Q: The target is from the grapevine (Vitis vinifera) retrovirus-related Pol polyprotein of transposon TNT 1-94, and the binder is a 70-residue minibinder.

Target sequence: MQPETSGTCMFLTTTRDIWETIRQTYSKVRDASHIHKIKTKIGATKQDTFVVTKYNNIMKSLWLELDYYQNIKMKCSEDAAMMLKFVQSERTFEFLVGLNVEYDQVKVQVLGKEDLPHLNEVLSIIRAEEGMLCLTLQQQKVQVLSPRSQTPHY

Starting binder: NRPLTRRERRRERRIRLAERLRAYLDRPYDEFLAFISAIAEGAPPDDLEEVRAALEAERAEKRRQIAALV

Predicted starting complex, target first:
């Protein structure tokens, strides 16, 4: 009797389970109408007039809706890590492409790092930049609207 | 050599952004497609090709989005 209750059996089962999950996720066997509509909406969603937090929440809701229709029930495992890494990279790309053009310099800087950050780190960087942009605009608005009140050099 | 205008600086920034987005997009797709090929050994060839074609179609659409930035 071979001692085949080892990791060899586990790897074969896990690999087949991951392949089947990927096949079902990207196959057109499922109800493609709902999935196609959600993917189109994700690609069309832009920050526009939203603050970064609202924009991110809209994207998170769309990603959750997509997960529901794709019936993704990924359990944490070493063999699932490659699919999770890919999905996270996709979502980081989708987030960055939809941001307004005033973030282009920060996007260039973030994407120039040798180790690319996860979405949560990118979000933190972008929210910090939003705060700086807001402070700059507030200072310009005060100077334009109330020049006398802006001379608090005293 | 004269200094770049604000419009020229913005265009150069958009070009650089597009280059970095393309690299960021292509690296995960290349790695994931290689991973899929490795774990799909023994799967029906038509099933593997369907998955590859779907992923390449998604990559192509994202590449079009990048091209629109410039």
């Amino acid at each position: 009797m071979q001692p085949e209750t080892s990791g060899t059996c586990m790897f074969l089962t896990t690999t087949r389970d991951i392949w089947e999950t990927i096949r079902q996720t990207y196959s057109k066997v499922r109800d493609a109408s709902h999935i196609h509509k959600i993917k189109t909406k994700i690609g069309a969603t832009k920050q526009d007039t939203f603050v970064v937090t609202k924009y991110n929440n809209i994207m998170k809701s769309l990603w959750l809706e997509l997960d529901y229709y794709q019936n993704i029930k990924m359990k944490c495992s070493e063999d699932a890590a490659m699919m999770l890494k890919f999905v996270q990279s996709e979502r980081t790309f989708e987030f960055l492409v939809g941001l307004n053009v005033e973030y282009d310099q920060v996007k260039v800087q973030v994407l120039g790092k040798e180790d690319l950050p996860h979405l949560n780190e990118v979000l933190s960087i972008i929210r910090a930049e939003e705060g700086m942009l807001c402070l700059t605009l507030q200072q310009q608005k005060v100077q334009v609207l109330s020049p006398r009140s802006q001379t608090p050099h005293y | 050599n004269r200094p770049l205008t604000r419009r020229e600086r913005r265009r150069e920034r958009r070009i650089r952004l597009a280059e970095r987005l393309r690299a960021y997009l292509d690296r995960p797709y290349d790695e994931f497609l290689a991973f899929i090929s490795a774990i799909a050994e023994g799967a029906p060839p038509d099933d593997l090709e369907e998955v590859r074609a779907a992923l390449e179609a998604e990559r192509a659409e994202k590449r079009r989005q990048i091209a629109a930035l410039v």

What is the site like?

A: The binder's two helices cover a mostly helical target surface, where hydrophobic Trp19, Ile22, Met82, Phe86, Phe93 and Leu111 lie near charged Lys39, Glu90 and Asp104. All structures and binding outcomes here are predictions, with no measurements behind them. Each design modifies the template, the best binder so far. Substitutions are always in the binder, and the partners they touch belong to the target.

Q: What about arginine 13 to glutamine, isoleucine 39 to valine and alanine 40 to glycine? Arg13 touches Asp104 and Gln105, Ile39 meets Thr15, Ile18 and Trp19, and Ala40 meets Trp19.

A: Predicted binding is unchanged. Gln13 keeps both partners, while Val39 and Gly40 only graze theirs, suggesting some slack around the target's Trp19.

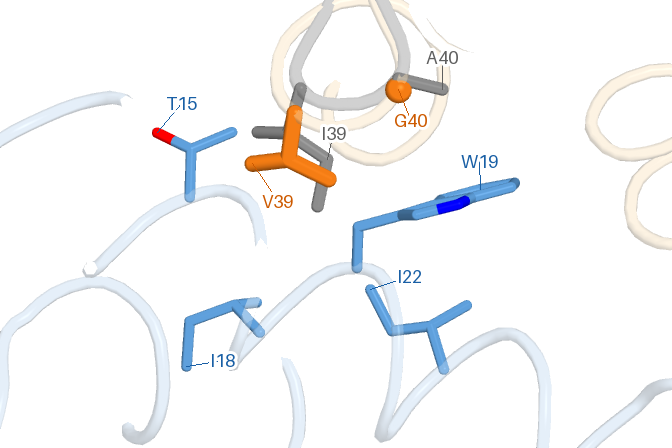
Isoleucine 39 to valine and alanine 40 to glycine near Ile18 and Trp19, with old side chains gray, new ones orange and target residues blue. Throughout, dashed lines are the polar contacts of just the one model drawn; the description keeps to bonds found in a majority of the models.

Q: And tyrosine 24 to leucine, phenylalanine 35 to histidine and lysine 62 to glycine? Tyr24 lies against Ser89, Phe93 and Leu111, Phe35 against Ile18 and Met82, and Lys62 forms salt bridges with Glu90 and Glu94.

A: The prediction stays level. Leu24 retains the hydrophobic partners and His35 keeps Met82. Gly62 loses the salt bridges, which therefore seem dispensable here.

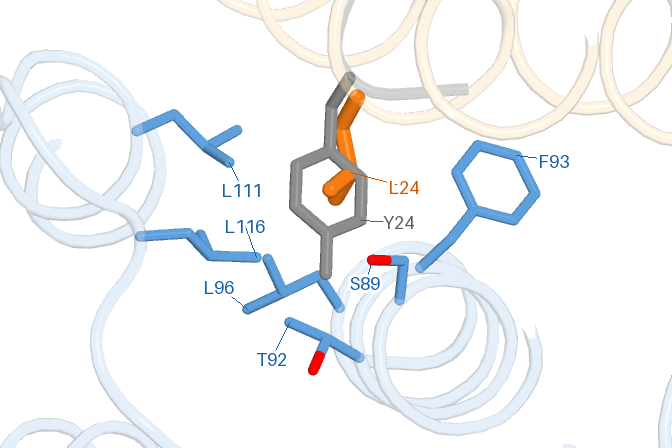
Tyrosine 24 to leucine beside the target's Phe93 and Leu111.

Q: How about leucine 48 to phenylalanine, glutamate 50 to aspartate and glutamate 58 to aspartate? Leu48 touches Trp19, Glu50 hydrogen-bonds to Ser27 and the Lys28 backbone, and Glu58 pairs with Lys39.

A: Predicted binding holds steady. Phe48 skims Trp19, Asp50 loses its hold, and Asp58 preserves the salt bridge. The lost hydrogen bonds may be worth little because water can replace them.

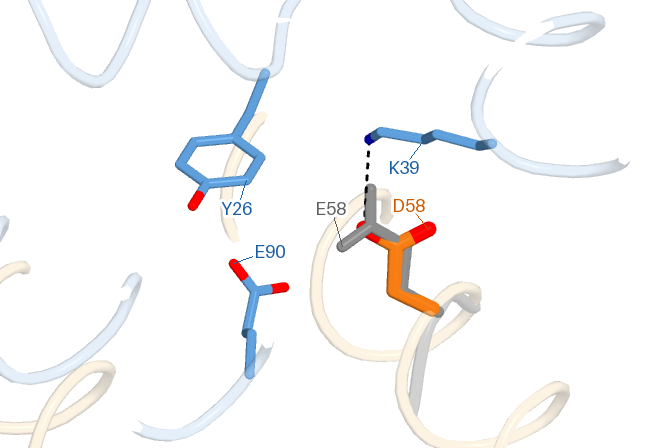
Glutamate 58 to aspartate near the target's Lys39 and Glu90.

Q: Take leucine 17 to methionine, leucine 25 to alanine and lysine 62 to tyrosine. Leu17 rests against Asp104, Lys107 and Val108, while Leu25 and Lys62 both touch Phe93.

A: This comes out far behind in the prediction. Met17 loses Asp104, Ala25 hardly reaches Phe93, and Tyr62 trades salt bridges for a Glu94 hydrogen bond and Glu90 contact. Thinner hydrophobic packing may be responsible, though no substitution is isolated.

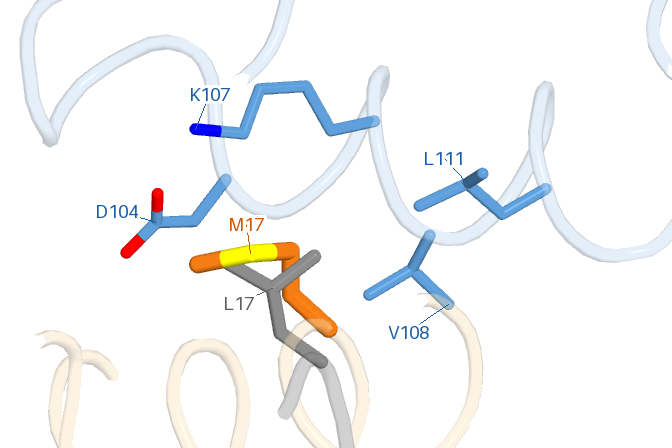
Leucine 17 to methionine near the target's Asp104, Lys107 and Val108.

Q: What follows from alanine 40 to valine, glutamate 50 to aspartate and isoleucine 66 to tryptophan? Their original partners are Trp19, Ser27 with Lys28, and Phe93, respectively.

A: Predicted binding is reduced. Val40 and Trp66 keep those partners, while Asp50 again loses its bonds. Since Asp50 is tolerated earlier, tryptophan's bulk is a suspect, but the contacts give no clear explanation.

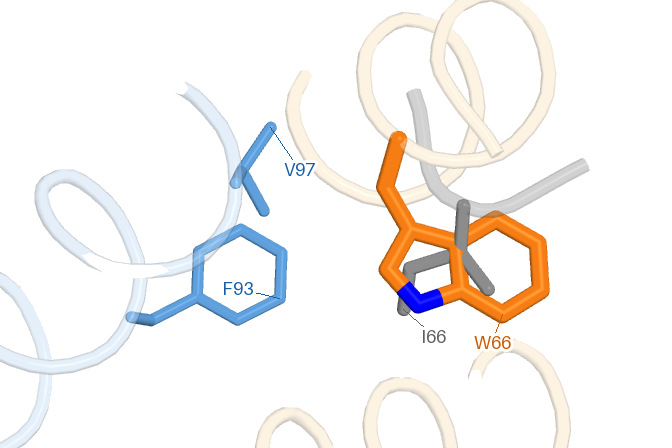
Isoleucine 66 to tryptophan beside the target's Phe93 and Val97.

Q: Consider arginine 20 to tyrosine, tyrosine 29 to serine and leucine 55 to glycine. Arg20 hydrogen-bonds to the Val108 backbone, Tyr29 touches Phe86 and bonds to Glu90, and Leu55 meets Tyr26 and Phe86.

A: The combination is predicted to diminish binding sharply. No reliable bound arrangement emerges, so new contacts are unknown. Stripping large side chains from the target's Phe86 is a plausible cause, and glycine may also destabilize the helix.

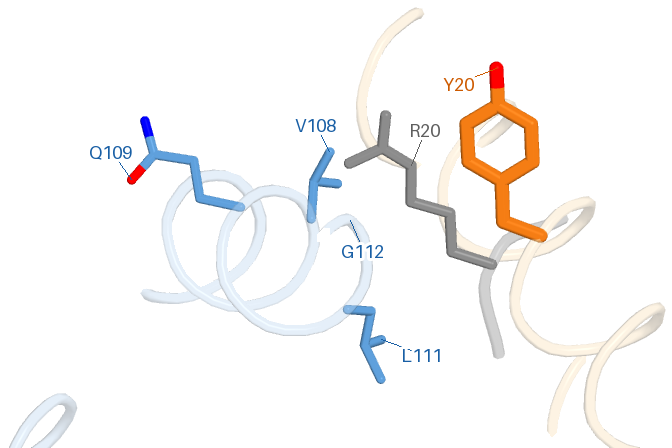
Arginine 20 to tyrosine, overlaid on the template's pose, near the target's Val108 and Leu111.

Q: What of glutamate 31 to valine, alanine 43 to serine and glutamate 50 to lysine? Glu31 pairs with Lys85, Ala43 touches Trp19, and Glu50 bonds to Ser27 and Lys28.

A: Predicted binding is unchanged. Val31 brushes Met82, Ser43 has no stable partner, and Lys50 just reaches Ser27. The original contacts apparently contribute little.

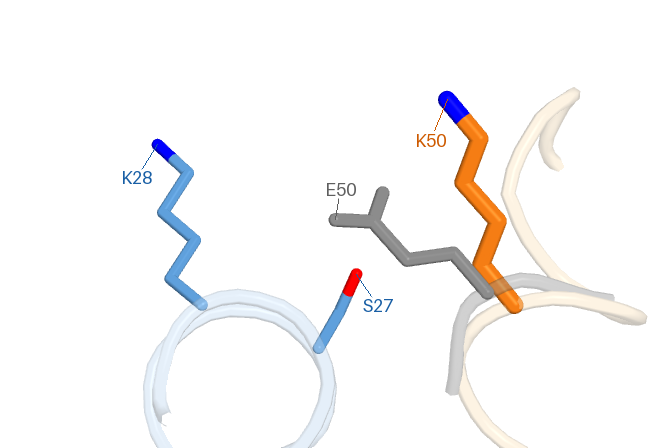
Glutamate 50 to lysine near the target's Ser27 and Lys28.

Q: And phenylalanine 32 to alanine, isoleucine 36 to tyrosine and alanine 40 to valine? Phe32 sits among Ile22, Tyr26, Met83 and Phe86, Ile36 touches Trp19 and Ile22, and Ala40 touches Trp19.

A: The design draws level in the prediction. Ala32 keeps only Phe86, Tyr36 keeps Trp19, and Val40 loses contact. The contacts do not explain why so much lost packing is tolerated.

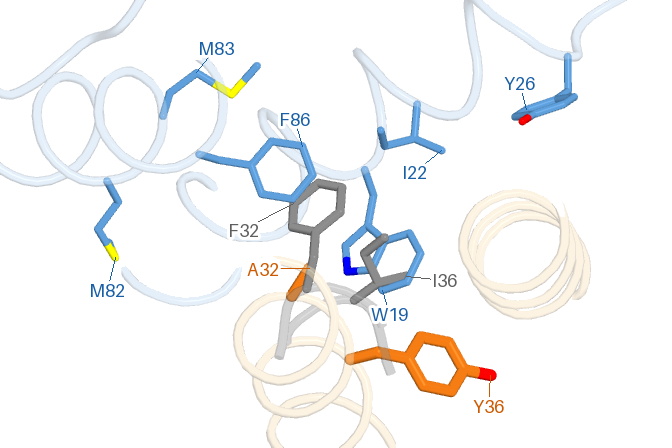
Phenylalanine 32 to alanine and isoleucine 36 to tyrosine near the target's Trp19, Ile22 and Phe86.

Q: How about arginine 14 to tyrosine, leucine 17 to tryptophan and leucine 55 to valine? Arg14 grazes Asp104, Leu17 meets Asp104, Lys107 and Val108, and Leu55 meets Tyr26 and Phe86.

A: It comes out behind in the prediction. Tyr14 finds Val101, Trp17 shifts to Lys107 and Leu111, and Val55 loses Phe86. The binder's Arg16 and Arg20 also lose their Val108 contact and hydrogen bond, respectively, so tryptophan may disturb the local fit.

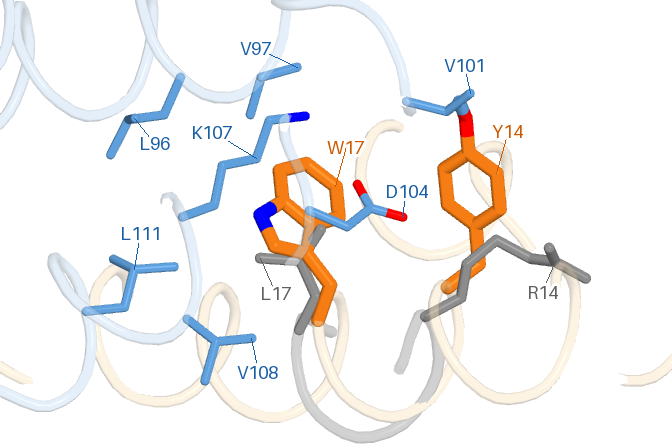
Arginine 14 to tyrosine and leucine 17 to tryptophan near the target's Val101, Lys107 and Leu111.

Q: Take arginine 13 to glutamine, phenylalanine 35 to tyrosine and isoleucine 39 to valine. Arg13 touches Asp104 and Gln105, Phe35 touches Ile18 and Met82, and Ile39 touches Thr15, Ile18 and Trp19.

A: Predicted binding is improved, and this becomes the template. Gln13 keeps its partners, and Val39 keeps Thr15 and Trp19. Tyr35 lies against Ile22 and Met82 and hydrogen-bonds to the Asp79 backbone. The other two substitutions give no gain alongside Gly40, so the added hydroxyl is the likeliest contributor.

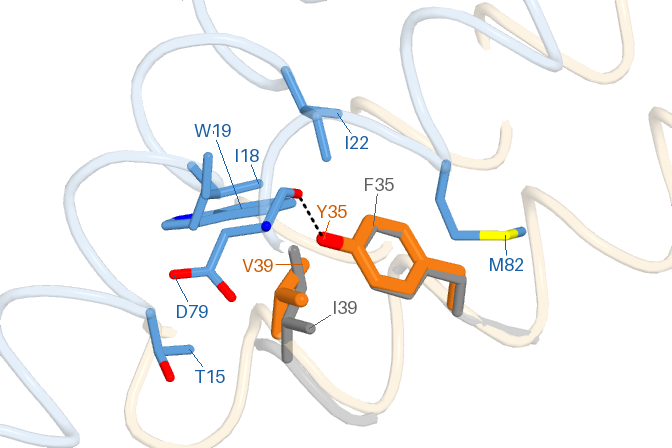
Phenylalanine 35 to tyrosine and isoleucine 39 to valine near the target's Trp19, Asp79 and Met82.

Q: What about proline 28 to asparagine, tyrosine 29 to glutamine and phenylalanine 32 to valine? Pro28 touches Ser89, Tyr29 meets Phe86 and Glu90, and Phe32 spans Ile22, Tyr26, Met83 and Phe86.

A: These are predicted to diminish binding. Asn28 makes only glancing contact, Gln29 has no stable partner, and Val32 retains just Phe86. Since alanine is tolerated at 32 in another combination, losing the Tyr29 ring may matter more.

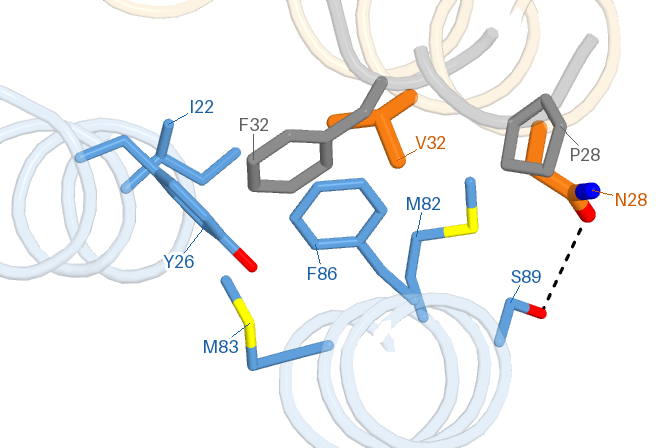
Proline 28 to asparagine and phenylalanine 32 to valine near the target's Phe86 and Ser89.

Q: And arginine 20 to lysine, proline 28 to alanine and leucine 48 to alanine? Arg20 bonds to the Val108 backbone and touches Leu111 and Gly112, Pro28 touches Ser89, and Leu48 touches Trp19.

A: This comes out ahead in the prediction and becomes the template. Lys20 lies along Val108 and Leu111 without the hydrogen bond, and both alanines make only faint contact. The binder's Arg14 gains a salt bridge with the target's Asp104. That, or alanine's preference for helices, could help, but the cause is uncertain.

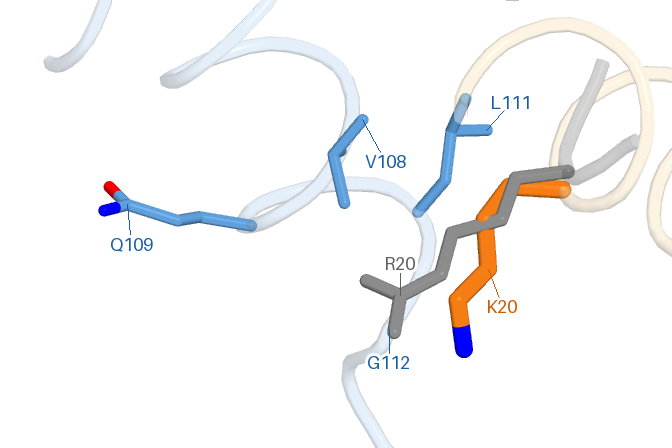
Arginine 20 to lysine beside the target's Val108 and Leu111.

Q: Consider tyrosine 24 to phenylalanine, tyrosine 35 to alanine and arginine 64 to alanine. In this template, Tyr24 hydrogen-bonds to the Ser89 backbone, Tyr35 to Asp79's backbone and side chain, and Arg64 has no partner.

A: Predicted binding is reduced. Phe24 keeps its packing but loses the hydrogen bond, Ala35 retains only Met82, and Ala64 makes no contact. The missing ring and hydroxyls probably account for it.

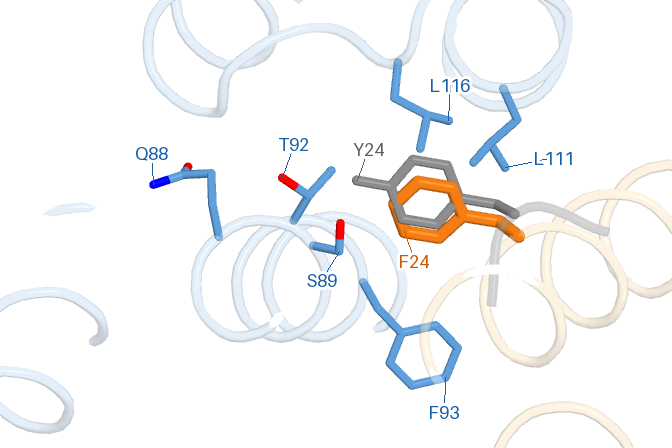
Tyrosine 24 to phenylalanine near the target's Ser89, Phe93 and Leu111.

Q: How about tyrosine 24 to asparagine, tyrosine 35 to phenylalanine and glutamate 58 to leucine? The tyrosines bond to Ser89 and Asp79, while Glu58 touches Tyr26 and pairs with Lys39.

A: The design falls behind in the prediction. Asn24 holds only Leu111, bonding to its backbone, Phe35 loses Asp79, and Leu58 keeps only Tyr26. Lost packing and lost polar contacts could both contribute.

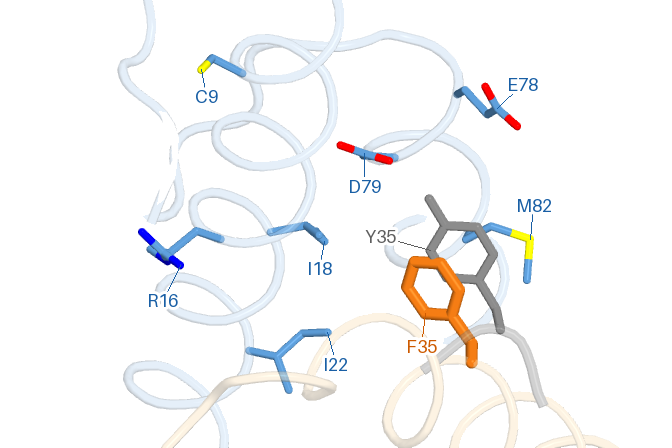
Tyrosine 35 to phenylalanine near the target's Ile18, Asp79 and Met82.

Q: What of alanine 28 to phenylalanine, phenylalanine 32 to arginine and alanine 48 to glycine? Ala28 grazes Phe86 and Ser89, Phe32 nestles among Ile18, Ile22, Met82, Met83 and Phe86, and Ala48 grazes Trp19.

A: Predicted binding is reduced. Phe28 rests against Phe86, Ser89 and Glu90, Arg32 bonds to Tyr26 and keeps Phe86, and Gly48 still grazes Trp19. The binder's Tyr29 loses Phe86, and its Tyr35 loses the Asp79 backbone bond. A charge probably suits this hydrophobic patch poorly, and Phe28 may displace Tyr29.

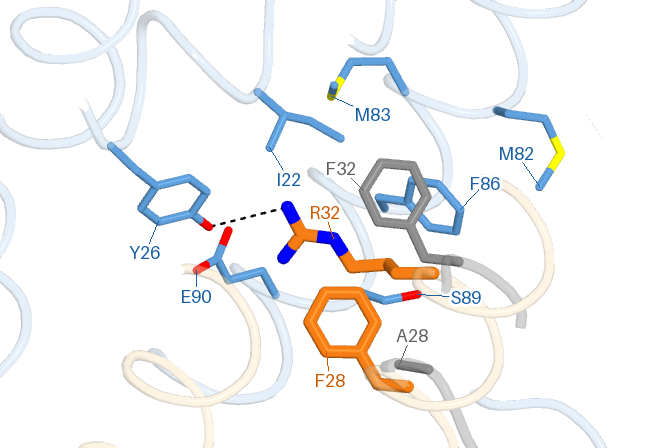
Alanine 28 to phenylalanine and phenylalanine 32 to arginine near the target's Tyr26, Met83 and Phe86.

Q: Take tyrosine 24 to phenylalanine, tyrosine 35 to phenylalanine and valine 39 to alanine. The tyrosines bond to Ser89 and Asp79, and Val39 touches Arg16 and Trp19.

A: The set is predicted to diminish binding. Both rings keep hydrophobic contacts but lose their hydrogen bonds, while Ala39 shifts to Thr15, bonding through its backbone. This suggests the hydroxyls matter, although the smaller residue at 39 may share responsibility.

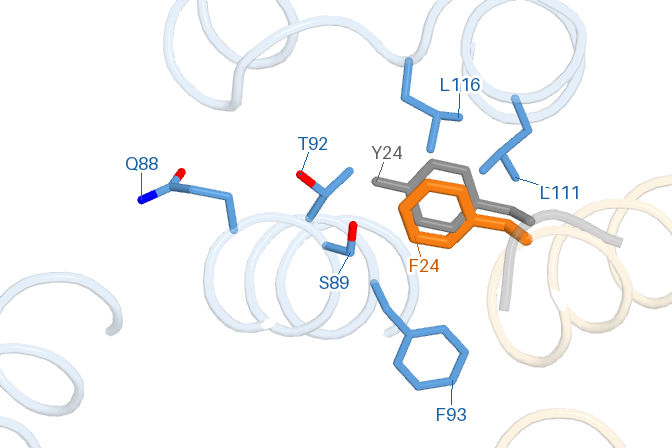
Tyrosine 24 to phenylalanine beside the target's Ser89, Thr92 and Phe93.

Q: And phenylalanine 32 to leucine, leucine 55 to isoleucine and glutamine 65 to phenylalanine? Phe32 occupies the patch around Met82 and Phe86, Leu55 meets Ile22, Tyr26 and Phe86, and Gln65 skims Phe93 and Val97.

A: Predicted binding is unchanged. Leu32 keeps Ile22, Met82 and Phe86, Ile55 keeps Ile22, and Phe65 reaches Gly43. Similar hydrophobic side chains seem adequate here.

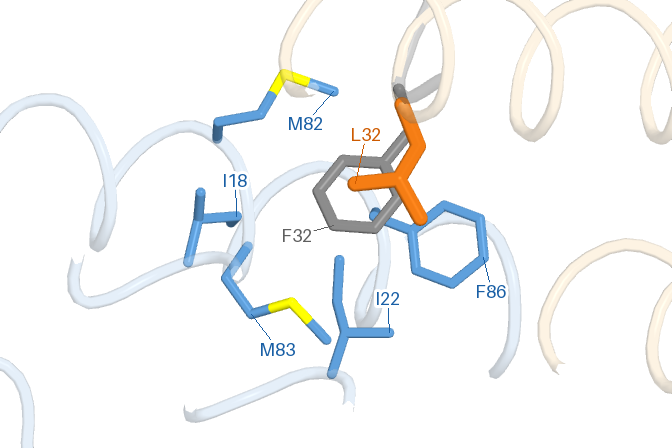
Phenylalanine 32 to leucine near the target's Ile22, Met82 and Phe86.

Q: Which design is best overall?

A: The one carrying Gln13, Lys20, Ala28, Tyr35, Val39 and Ala48. It comes out far ahead of the start in the prediction, with a confidently modelled interface.

Final binder: NRPLTRRERRREQRIRLAEKLRAYLDRAYDEFLAYISAVAEGAPPDDAEEVRAALEAERAEKRRQIAALV

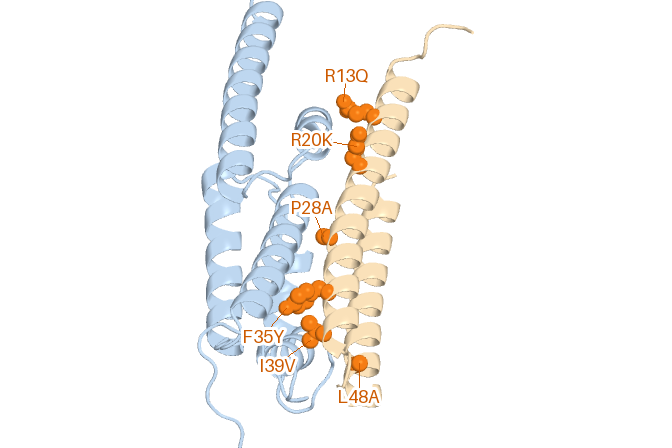
The final complex, with the target pale blue, the binder pale orange and substituted side chains as orange spheres.

Q: What does this target want from a binder?

A: The predictions favor hydrophobic coverage anchored by tyrosine hydroxyls, though grouped substitutions leave individual contributions uncertain. Binder Tyr35 has the best support, touching the target's Met82 while bonding to Asp79. Binder Tyr24 combines Phe93 and Leu111 packing with a bond to Ser89, although leucine is tolerated in the starting design. The predictions also favor keeping binder Leu17 against Val108, Leu25 against Phe93 and Tyr29 against Phe86, with uncharged, hydrophobic residues at 32 and leucine or isoleucine at 55. Lysine suits binder position 20 and alanine suits 28 and 48, while 31, 43 and 50 look permissive.

Designs fare worse in the predictions when they put tryptophan at 17 or 66, arginine at 32, or glycine or valine at 55, or when they remove the Tyr29 ring or both anchoring hydroxyls.